An antibody Fv against a Desulfovibrio TNase-like domain

Our starting design is an antibody Fv that sits across a largely helical face of a TNase-like domain-containing protein from Desulfovibrio. All structures and outcomes here are computed, so a prediction, not an experiment, decides how each mutant fares. Numbering is sequential along each chain.

Target: MSGTPSKDRYGRTLARLVLPQGSNVAEILVSEGYAMVYWHADVPRRIFENLLELQRDAVKGRVGMWQVVDIISKRSDTYVGNRKSKRLFTFMCDGSGQISAKNRIEFRNVEQAFDMGFAPARHCRIWPDQ

Starting design: VH: EVQLVESGGGLVQPKGSLKLSCAASGFLFRYYIMNWVRQAPGKGLEWVARIQSEFHNYVTYYADSVKDRFTISRDDSQSMLYLQMNNLKTEDTAMYYCVRAPIYYWGQGTSVTVSS VL: DIQMTQSPASLSASVGETVTITCRASGNINGRLAWFQQKQGKSPQLLVYNANYLADGVPSRFSGSGSGTQYSLKINSLQPEDFGSYYCQHNYTNKWTFGGGTKLEIK

Backbone model:
Amino acid sequence: MSGTPSKDRYGRTLARLVLPQGSNVAEILVSEGYAMVYWHADVPRRIFENLLELQRDAVKGRVGMWQVVDIISKRSDTYVGNRKSKRLFTFMCDGSGQISAKNRIEFRNVEQAFDMGFAPARHCRIWPDQ
Amino acid sequence: EVQLVESGGGLVQPKGSLKLSCAASGFLFRYYIMNWVRQAPGKGLEWVARIQSEFHNYVTYYADSVKDRFTISRDDSQSMLYLQMNNLKTEDTAMYYCVRAPIYYWGQGTSVTVSS
Amino acid sequence: DIQMTQSPASLSASVGETVTITCRASGNINGRLAWFQQKQGKSPQLLVYNANYLADGVPSRFSGSGSGTQYSLKINSLQPEDFGSYYCQHNYTNKWTFGGGTKLEIK
């Protein structure tokens, strides 16, 4: 049985966990909803896109930590992203106003942001309290 | 693109056996839950069986109507899903679909007819 | 097992009309409900997942709603391509159950 995702060290980037010999721990963790995809310039685009595909299906299936999407989706938040960093903010969050016009993107809902590969900025309280 | 292609259907006599296959492509098959769903001629959809991924120990579930007669299995190295059907009954006559979960891609189906 | 009761079993309507199909679960399925469309001789295709989310590529004239045990699929301004069969399905447990289906025919 999968548990509730941790917001500490466990809910962040997994790209560095690729095992040698073709095994991919990141793919396992993302597909099970134990971790989210976190874009970084050092990650090859093909690897990021493969992980994002797994994440999209996990989100739609409400697998693991993604069960919280139903809770988040009941909020009346506005979501803003930075195209360059792939970071997600609420409209009222510190840093949302510092996004340059060319990098600014607004989302209809949080699921759209996750679908496009955005992940919450550390300083934004997007995840619900458990 | 995601594709699921069923095969192995055909005409079989009651109490006979048949093994269906589903070839998967366009996605990382080993991480997905796989299902069989059937549809008798002119009837609705009926779920048949489910098999979890390797990371949930391939746990299987069956509809009561097929339990102990059907066995679902998979080969992740070949991206194949299987349904072994034993002790077939005329009630098992249907189009059989391979269905991916979560976000339901369906194959085109393979037809099974159980008739004397 | 959770049973799904779908109604009506058949429905005749004209292009341009709005129709609603309903689905009732015998127990709470907590929004874990999907709607499928099946055209004659074809495989089912996903329309709605998790009660009210449209699958990719599905026209906005389709909408799903409901919670608990009661769910609906609404089709606004019917088009010729919308005629066919519709099924609800829960995935709240590891054993799926489908509704009995609704055949939507052109009047």

Heavy-chain Leu28, Tyr31, Tyr32 and Phe55 cover a nonpolar patch around target Ile28 and Leu54. Acidic residues border it: heavy-chain Tyr31 hydrogen-bonds to target Glu27 and heavy-chain His56 to target Glu32, while heavy-chain Arg100 forms a salt bridge with target Asp57. The light chain meets the region around target Lys60, Arg62 and Glu111.

1. We begin with heavy-chain F55L and light-chain R32K and Y49A, a mutant predicted to bind far worse. Heavy-chain Phe55, in CDR-H2, rests on target Ile28. Light-chain Arg32, in CDR-L1, pairs with target Asp70, and light-chain Tyr49, in the framework, lies against target Lys60 and hydrogen-bonds to Glu111. Smaller side chains may lose this support, but the mutant has no reliable placement to inspect. We keep the starting design.

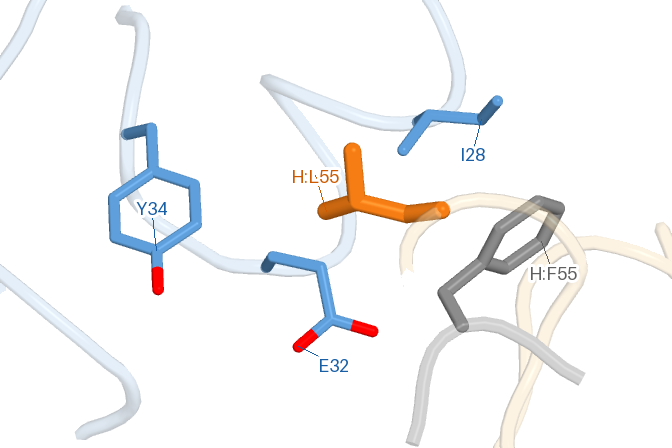
Heavy-chain F55L, with the old side chain gray and the new one orange, appears beside target Ile28, Glu32 and Tyr34 in blue. These views use one predicted model apiece and draw its polar contacts as dashes; the text goes by what most predictions agree on, which may be fewer bonds.

2. Next come heavy-chain Y32F and light-chain Y49G and Y53K, and the predicted effect is strongly negative. These tyrosines, in CDR-H1, the framework and CDR-L2, hydrogen-bond to target Asp57, Glu111 and Ser73, respectively. None of the replacements has a hydroxyl, a plausible cost, although their contacts are uncertain.

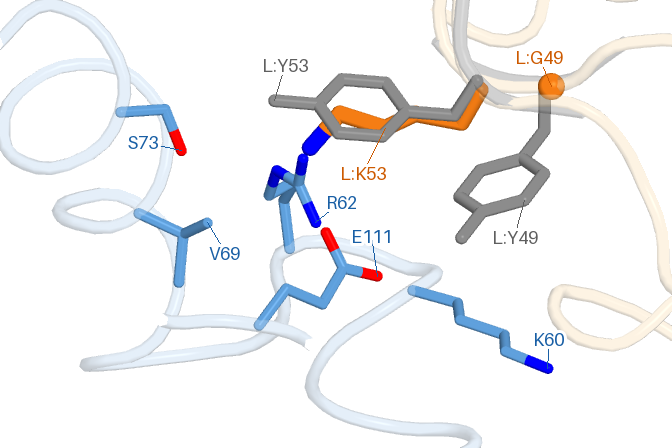
Light-chain Y53K and Y49G are overlaid on the earlier pose, near target Lys60, Ser73 and Glu111.

3. Heavy-chain Y31F with F55T is predicted to weaken binding greatly. Heavy-chain Tyr31, in CDR-H1, nestles among target Glu27, Ile28, Ser31 and Leu54. Phenylalanine keeps the ring but lacks the hydroxyl suited to Glu27, and threonine at heavy-chain 55 offers Ile28 less nonpolar surface. Without a dependable structure, either explanation remains an inference.

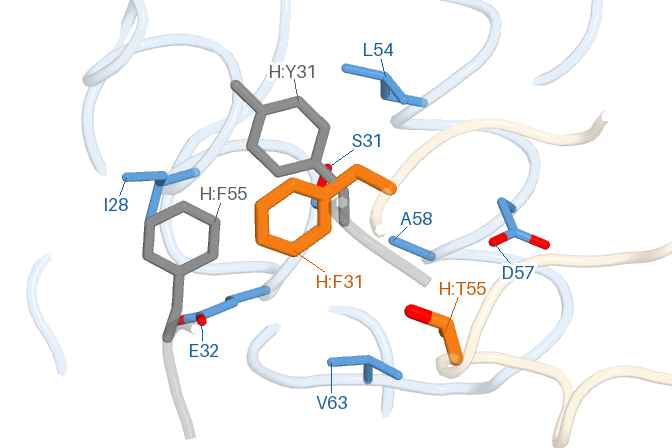
Heavy-chain Y31F and F55T are shown with target Ile28, Ser31, Glu32 and Leu54.

4. With heavy-chain Y32K and I103P, the Fv is less likely to bind, by the model. Heavy-chain Tyr32 contacts target Leu54 and Asp57, and heavy-chain Ile103, in CDR-H3, leans on target Lys60. Lysine gives up the ring, and proline may distort the loop, but we cannot tell where either settles.

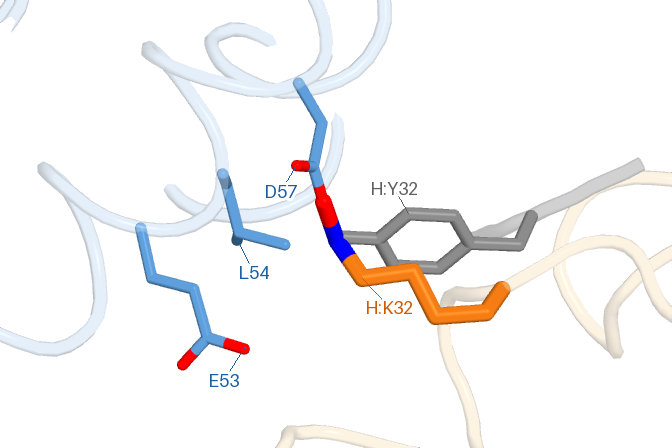
Heavy-chain Y32K appears with target Glu53, Leu54 and Asp57.

5. Heavy-chain Y32K, P102R and I103M together are predicted to strengthen binding. Heavy-chain Lys32 trades the tyrosine's contact with target Leu54 and hydrogen bond to Asp57 for a salt bridge with Glu53, still touching Asp57. In CDR-H3, Arg102 keeps proline's contact with target Gly61 and adds a salt bridge to Asp57, while Met103 takes over against target Lys60. Heavy-chain Leu28 also gains target Asn50 and Glu53, though some packing elsewhere is lost. Positive charge facing this acidic helix probably helps, but mutant 4 also carries Y32K, so that mutation is no guarantee. All three go forward in the best design so far.

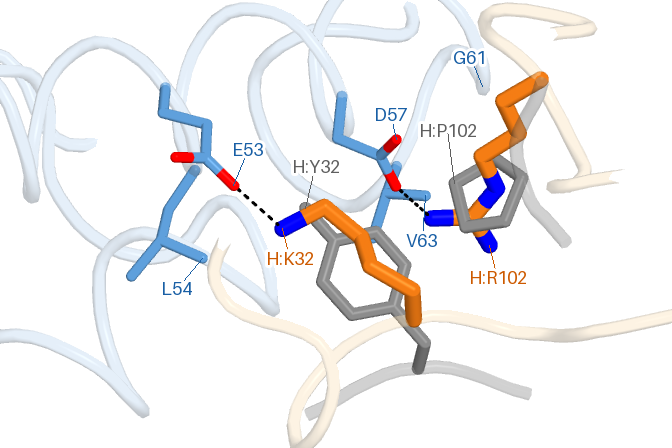
Heavy-chain Y32K and P102R are shown with target Glu53, Leu54, Asp57 and Gly61.

6. Adding heavy-chain L28F and Y31F has a large negative predicted effect. Heavy-chain Leu28, in CDR-H1, fits against target Asn50, Glu53 and Leu54, with a backbone hydrogen bond to Glu53. A ring may crowd that spot, and Y31F again removes the partner of target Glu27. The mutant's placement is too uncertain to separate these possibilities.

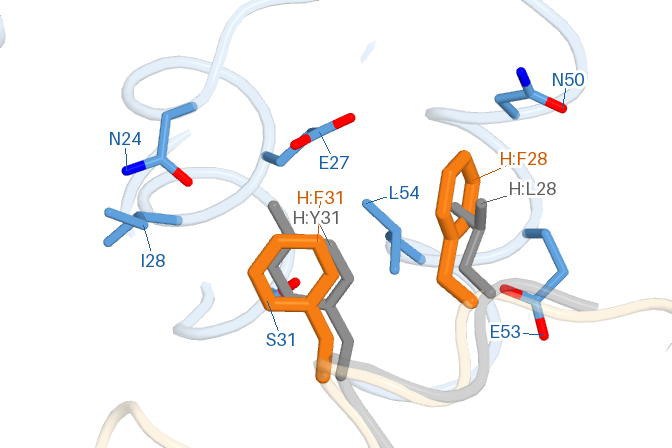
Heavy-chain Y31F and L28F appear with target Glu27, Asn50, Glu53 and Leu54.

7. The mutant with heavy-chain R30Y and F55N and light-chain R32S is predicted to bind much worse. Heavy-chain Arg30, in CDR-H1, has no consistent partner, but heavy-chain Phe55 covers target Ile28 and light-chain Arg32 lies along target Arg62. Short polar replacements probably cannot supply that packing, though no clear pose emerges to confirm it.

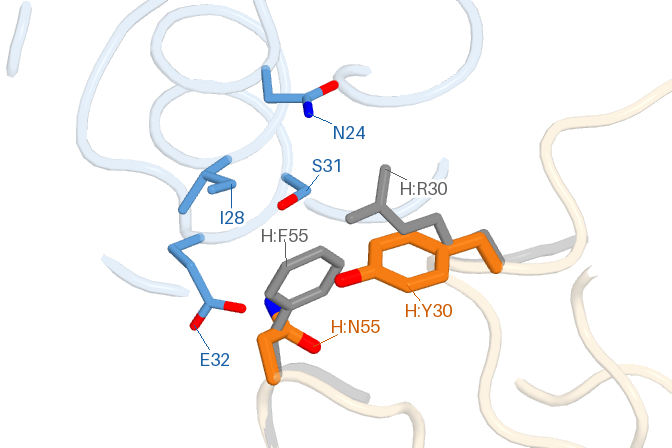
Heavy-chain F55N and R30Y are overlaid on the earlier pose, with target Asn24, Ile28, Ser31 and Glu32.

8. Heavy-chain F27L with light-chain Y53W and D56E is far less likely to bind, by the model. Heavy-chain Phe27, in CDR-H1, only grazes target Glu53, as light-chain Asp56, in CDR-L2, does target Arg108. Light-chain Tyr53 now hydrogen-bonds to target Asp70. Tryptophan may be too bulky, or heavy-chain Phe27 may support its own loop, but the new arrangement is unresolved and the old contacts explain little.

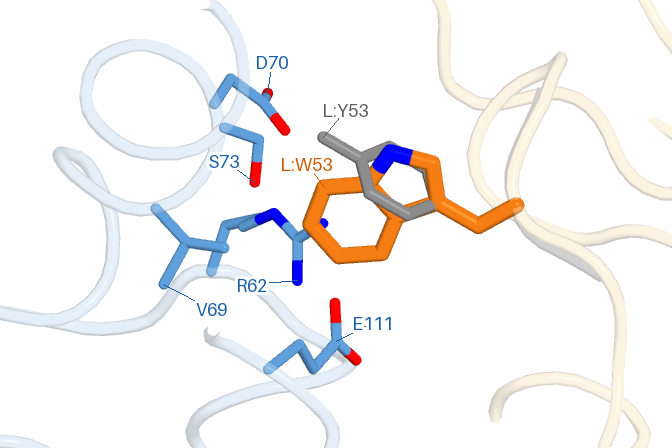
Light-chain Y53W is superposed on the earlier pose, near target Arg62, Asp70, Ser73 and Glu111.

9. For heavy-chain R30Q with light-chain Y53N, the predicted effect is positive. Heavy-chain Gln30, like the arginine before it, makes no lasting contact. Light-chain Asn53 gives up the hydrogen bond to target Asp70 and just brushes Arg62 and Glu111. Elsewhere, light-chain Asn50 regains its packing against target Arg62, and heavy-chain Phe55 reaches target Glu32. Perhaps the smaller side chains let their neighbours settle closer. Both mutations join the best design so far.

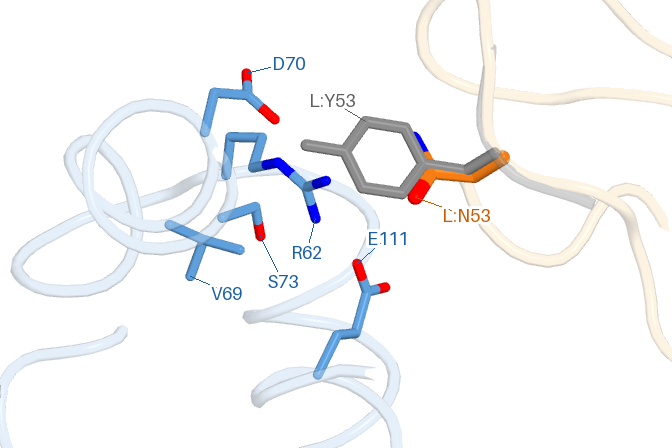
Light-chain Y53N is shown with target Arg62, Asp70, Ser73 and Glu111.

10. Heavy-chain L28I and light-chain Y49R are predicted to weaken binding sharply. Isoleucine branches nearer the backbone and may fit target Asn50, Glu53 and Leu54 less well. Arginine could pair with target Glu111, but it also puts positive charge beside target Lys60, where the tyrosine ring lay. There is no trustworthy pose for testing either idea.

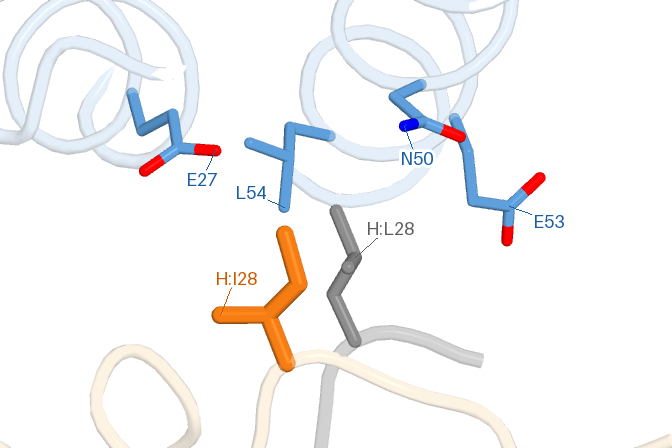
Heavy-chain L28I appears with target Glu27, Asn50, Glu53 and Leu54.

11. Now take heavy-chain F55Y and R100K with light-chain N53Y: the predicted effect is strongly negative. F55Y adds a hydroxyl where the ring meets target Ile28 and Glu32. R100K, in CDR-H3, keeps the charge but may miss the geometry of the bridge to target Asp57. N53Y restores the original bulk near target Arg62. With the complex poorly defined, we cannot assign the loss to any one mutation.

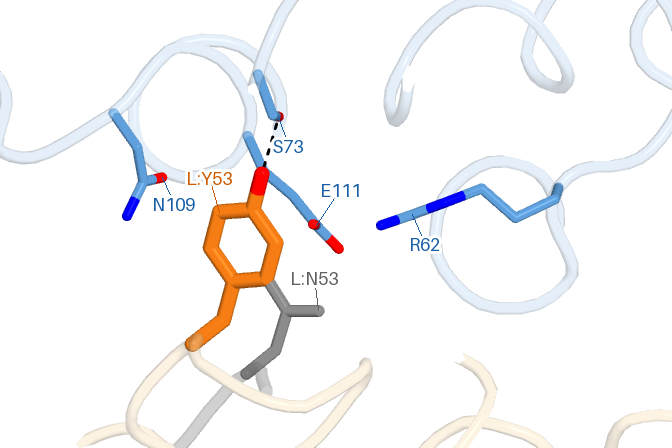
Light-chain N53Y is shown with target Arg62, Ser73, Asn109 and Glu111.

12. Heavy-chain Y31L plus light-chain R32S is predicted to bind far worse. Leucine cannot reproduce the tyrosine's hydrogen bond to target Glu27, and serine cannot form the arginine's salt bridge to target Asp70. Removing a positive charge near target Arg62 apparently does not compensate, although the new contacts remain unknown.

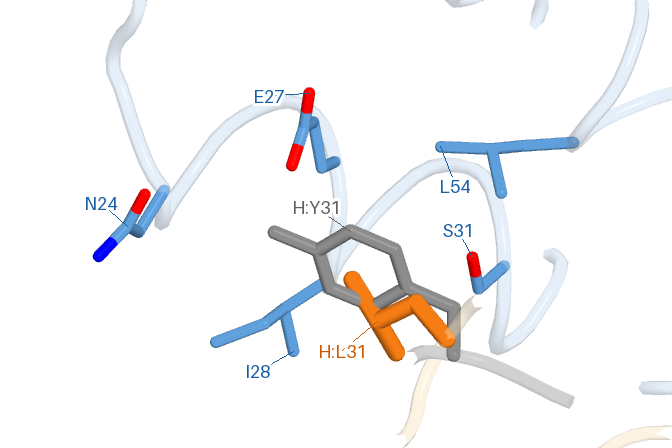
Heavy-chain Y31L appears with target Glu27, Ile28, Ser31 and Leu54.

13. Heavy-chain S53N and N57S make the Fv more likely to bind, by the model. Neither CDR-H2 position holds a steady contact before or after. Heavy-chain Tyr31 picks up target Ile28, while heavy-chain Phe55 loses target Glu32. Light-chain Arg32 sheds both its close approach to the like charge of target Arg62 and its bridge to Asp70. These exchanges do not clearly explain the gain, which may come through loop shape. We carry both mutations forward.

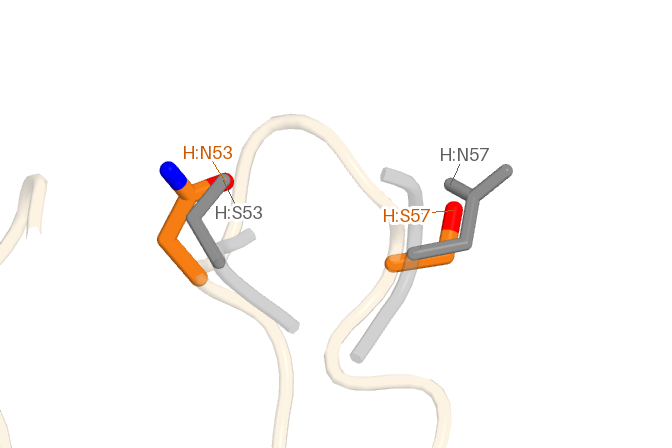
Heavy-chain S53N and N57S are shown with no target residue close enough to draw.

14. Combining heavy-chain F55L with light-chain Y49F and N53L is predicted to weaken binding greatly. F55L removes the ring over target Ile28, Y49F removes the hydroxyl facing target Glu111, and N53L puts a nonpolar group near target Arg62, Asp70 and Glu111. Any of these could contribute, and the mutant finds no convincing position.

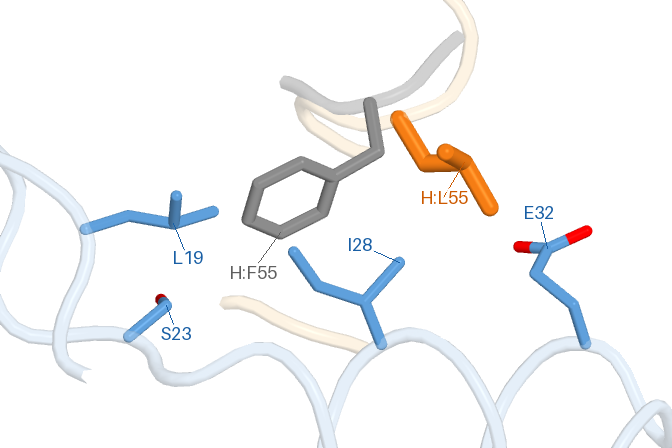
Heavy-chain F55L is overlaid on the earlier pose, with target Leu19, Ser23, Ile28 and Glu32.

15. The light-chain R32F and Y49W mutant is predicted to bind much worse. In the best design so far, light-chain Arg32 hydrogen-bonds to the backbone of target Gly61, which a phenylalanine side chain cannot do. Tryptophan may not fit where light-chain Tyr49 meets target Lys60 and Glu111, though its placement is unclear. Neither mutation is kept.

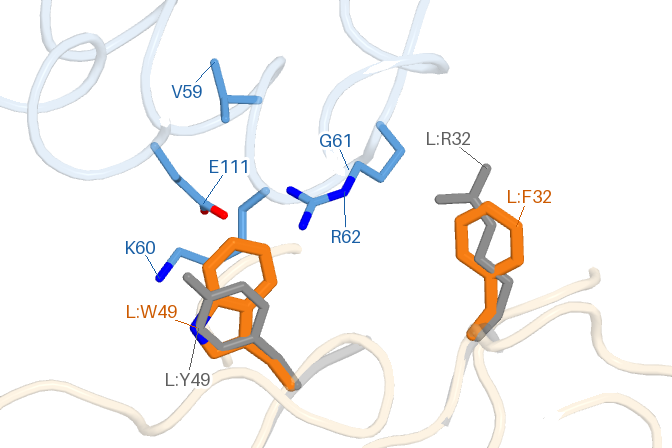
Light-chain Y49W and R32F are superposed on the earlier pose, near target Lys60, Gly61, Arg62 and Glu111.

The best design overall is mutant 13, carrying heavy-chain R30Q, Y32K, S53N, N57S, P102R and I103M and light-chain Y53N. It is predicted to bind far better than the start, with moderate confidence in its modelled interface.

Final design: VH: EVQLVESGGGLVQPKGSLKLSCAASGFLFQYKIMNWVRQAPGKGLEWVARIQNEFHSYVTYYADSVKDRFTISRDDSQSMLYLQMNNLKTEDTAMYYCVRARMYYWGQGTSVTVSS VL: DIQMTQSPASLSASVGETVTITCRASGNINGRLAWFQQKQGKSPQLLVYNANNLADGVPSRFSGSGSGTQYSLKINSLQPEDFGSYYCQHNYTNKWTFGGGTKLEIK

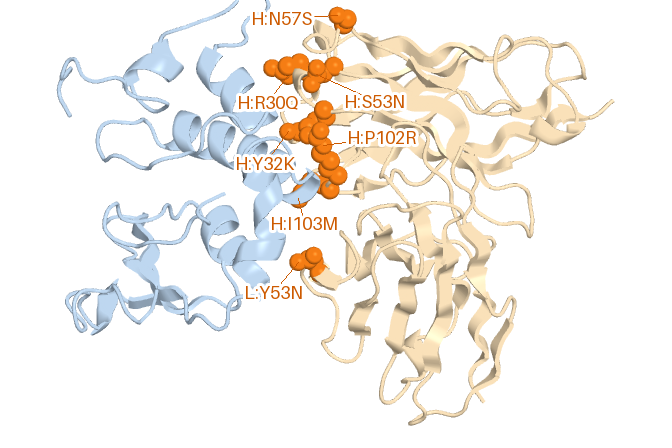
The final complex shows the target in pale blue and the binder in pale orange, with side chains that differ from the start as orange spheres.

So what does this target want? The predictions favor positive side chains facing target Glu53 and Asp57, supplied by heavy-chain Lys32, Arg100 and Arg102. They favor nonpolar cover for target Ile28 and Leu54 from heavy-chain Leu28, Tyr31 and Phe55, and packing against target Lys60 from heavy-chain Met103 and light-chain Tyr49. The preferred design also keeps hydrogen bonds from heavy-chain Tyr31 and His56 and light-chain Tyr49 to target glutamates, and from light-chain Arg32 and Asn50 to the target backbone.

The predictions argue against replacing heavy-chain Leu28, Tyr31, Phe55 or Arg100, or light-chain Arg32 or Tyr49, even with similar residues, although none was changed alone. There appears to be more freedom at the margins, where modest, uncharged polar side chains are favored at heavy-chain 30, 53 and 57 and light-chain 53.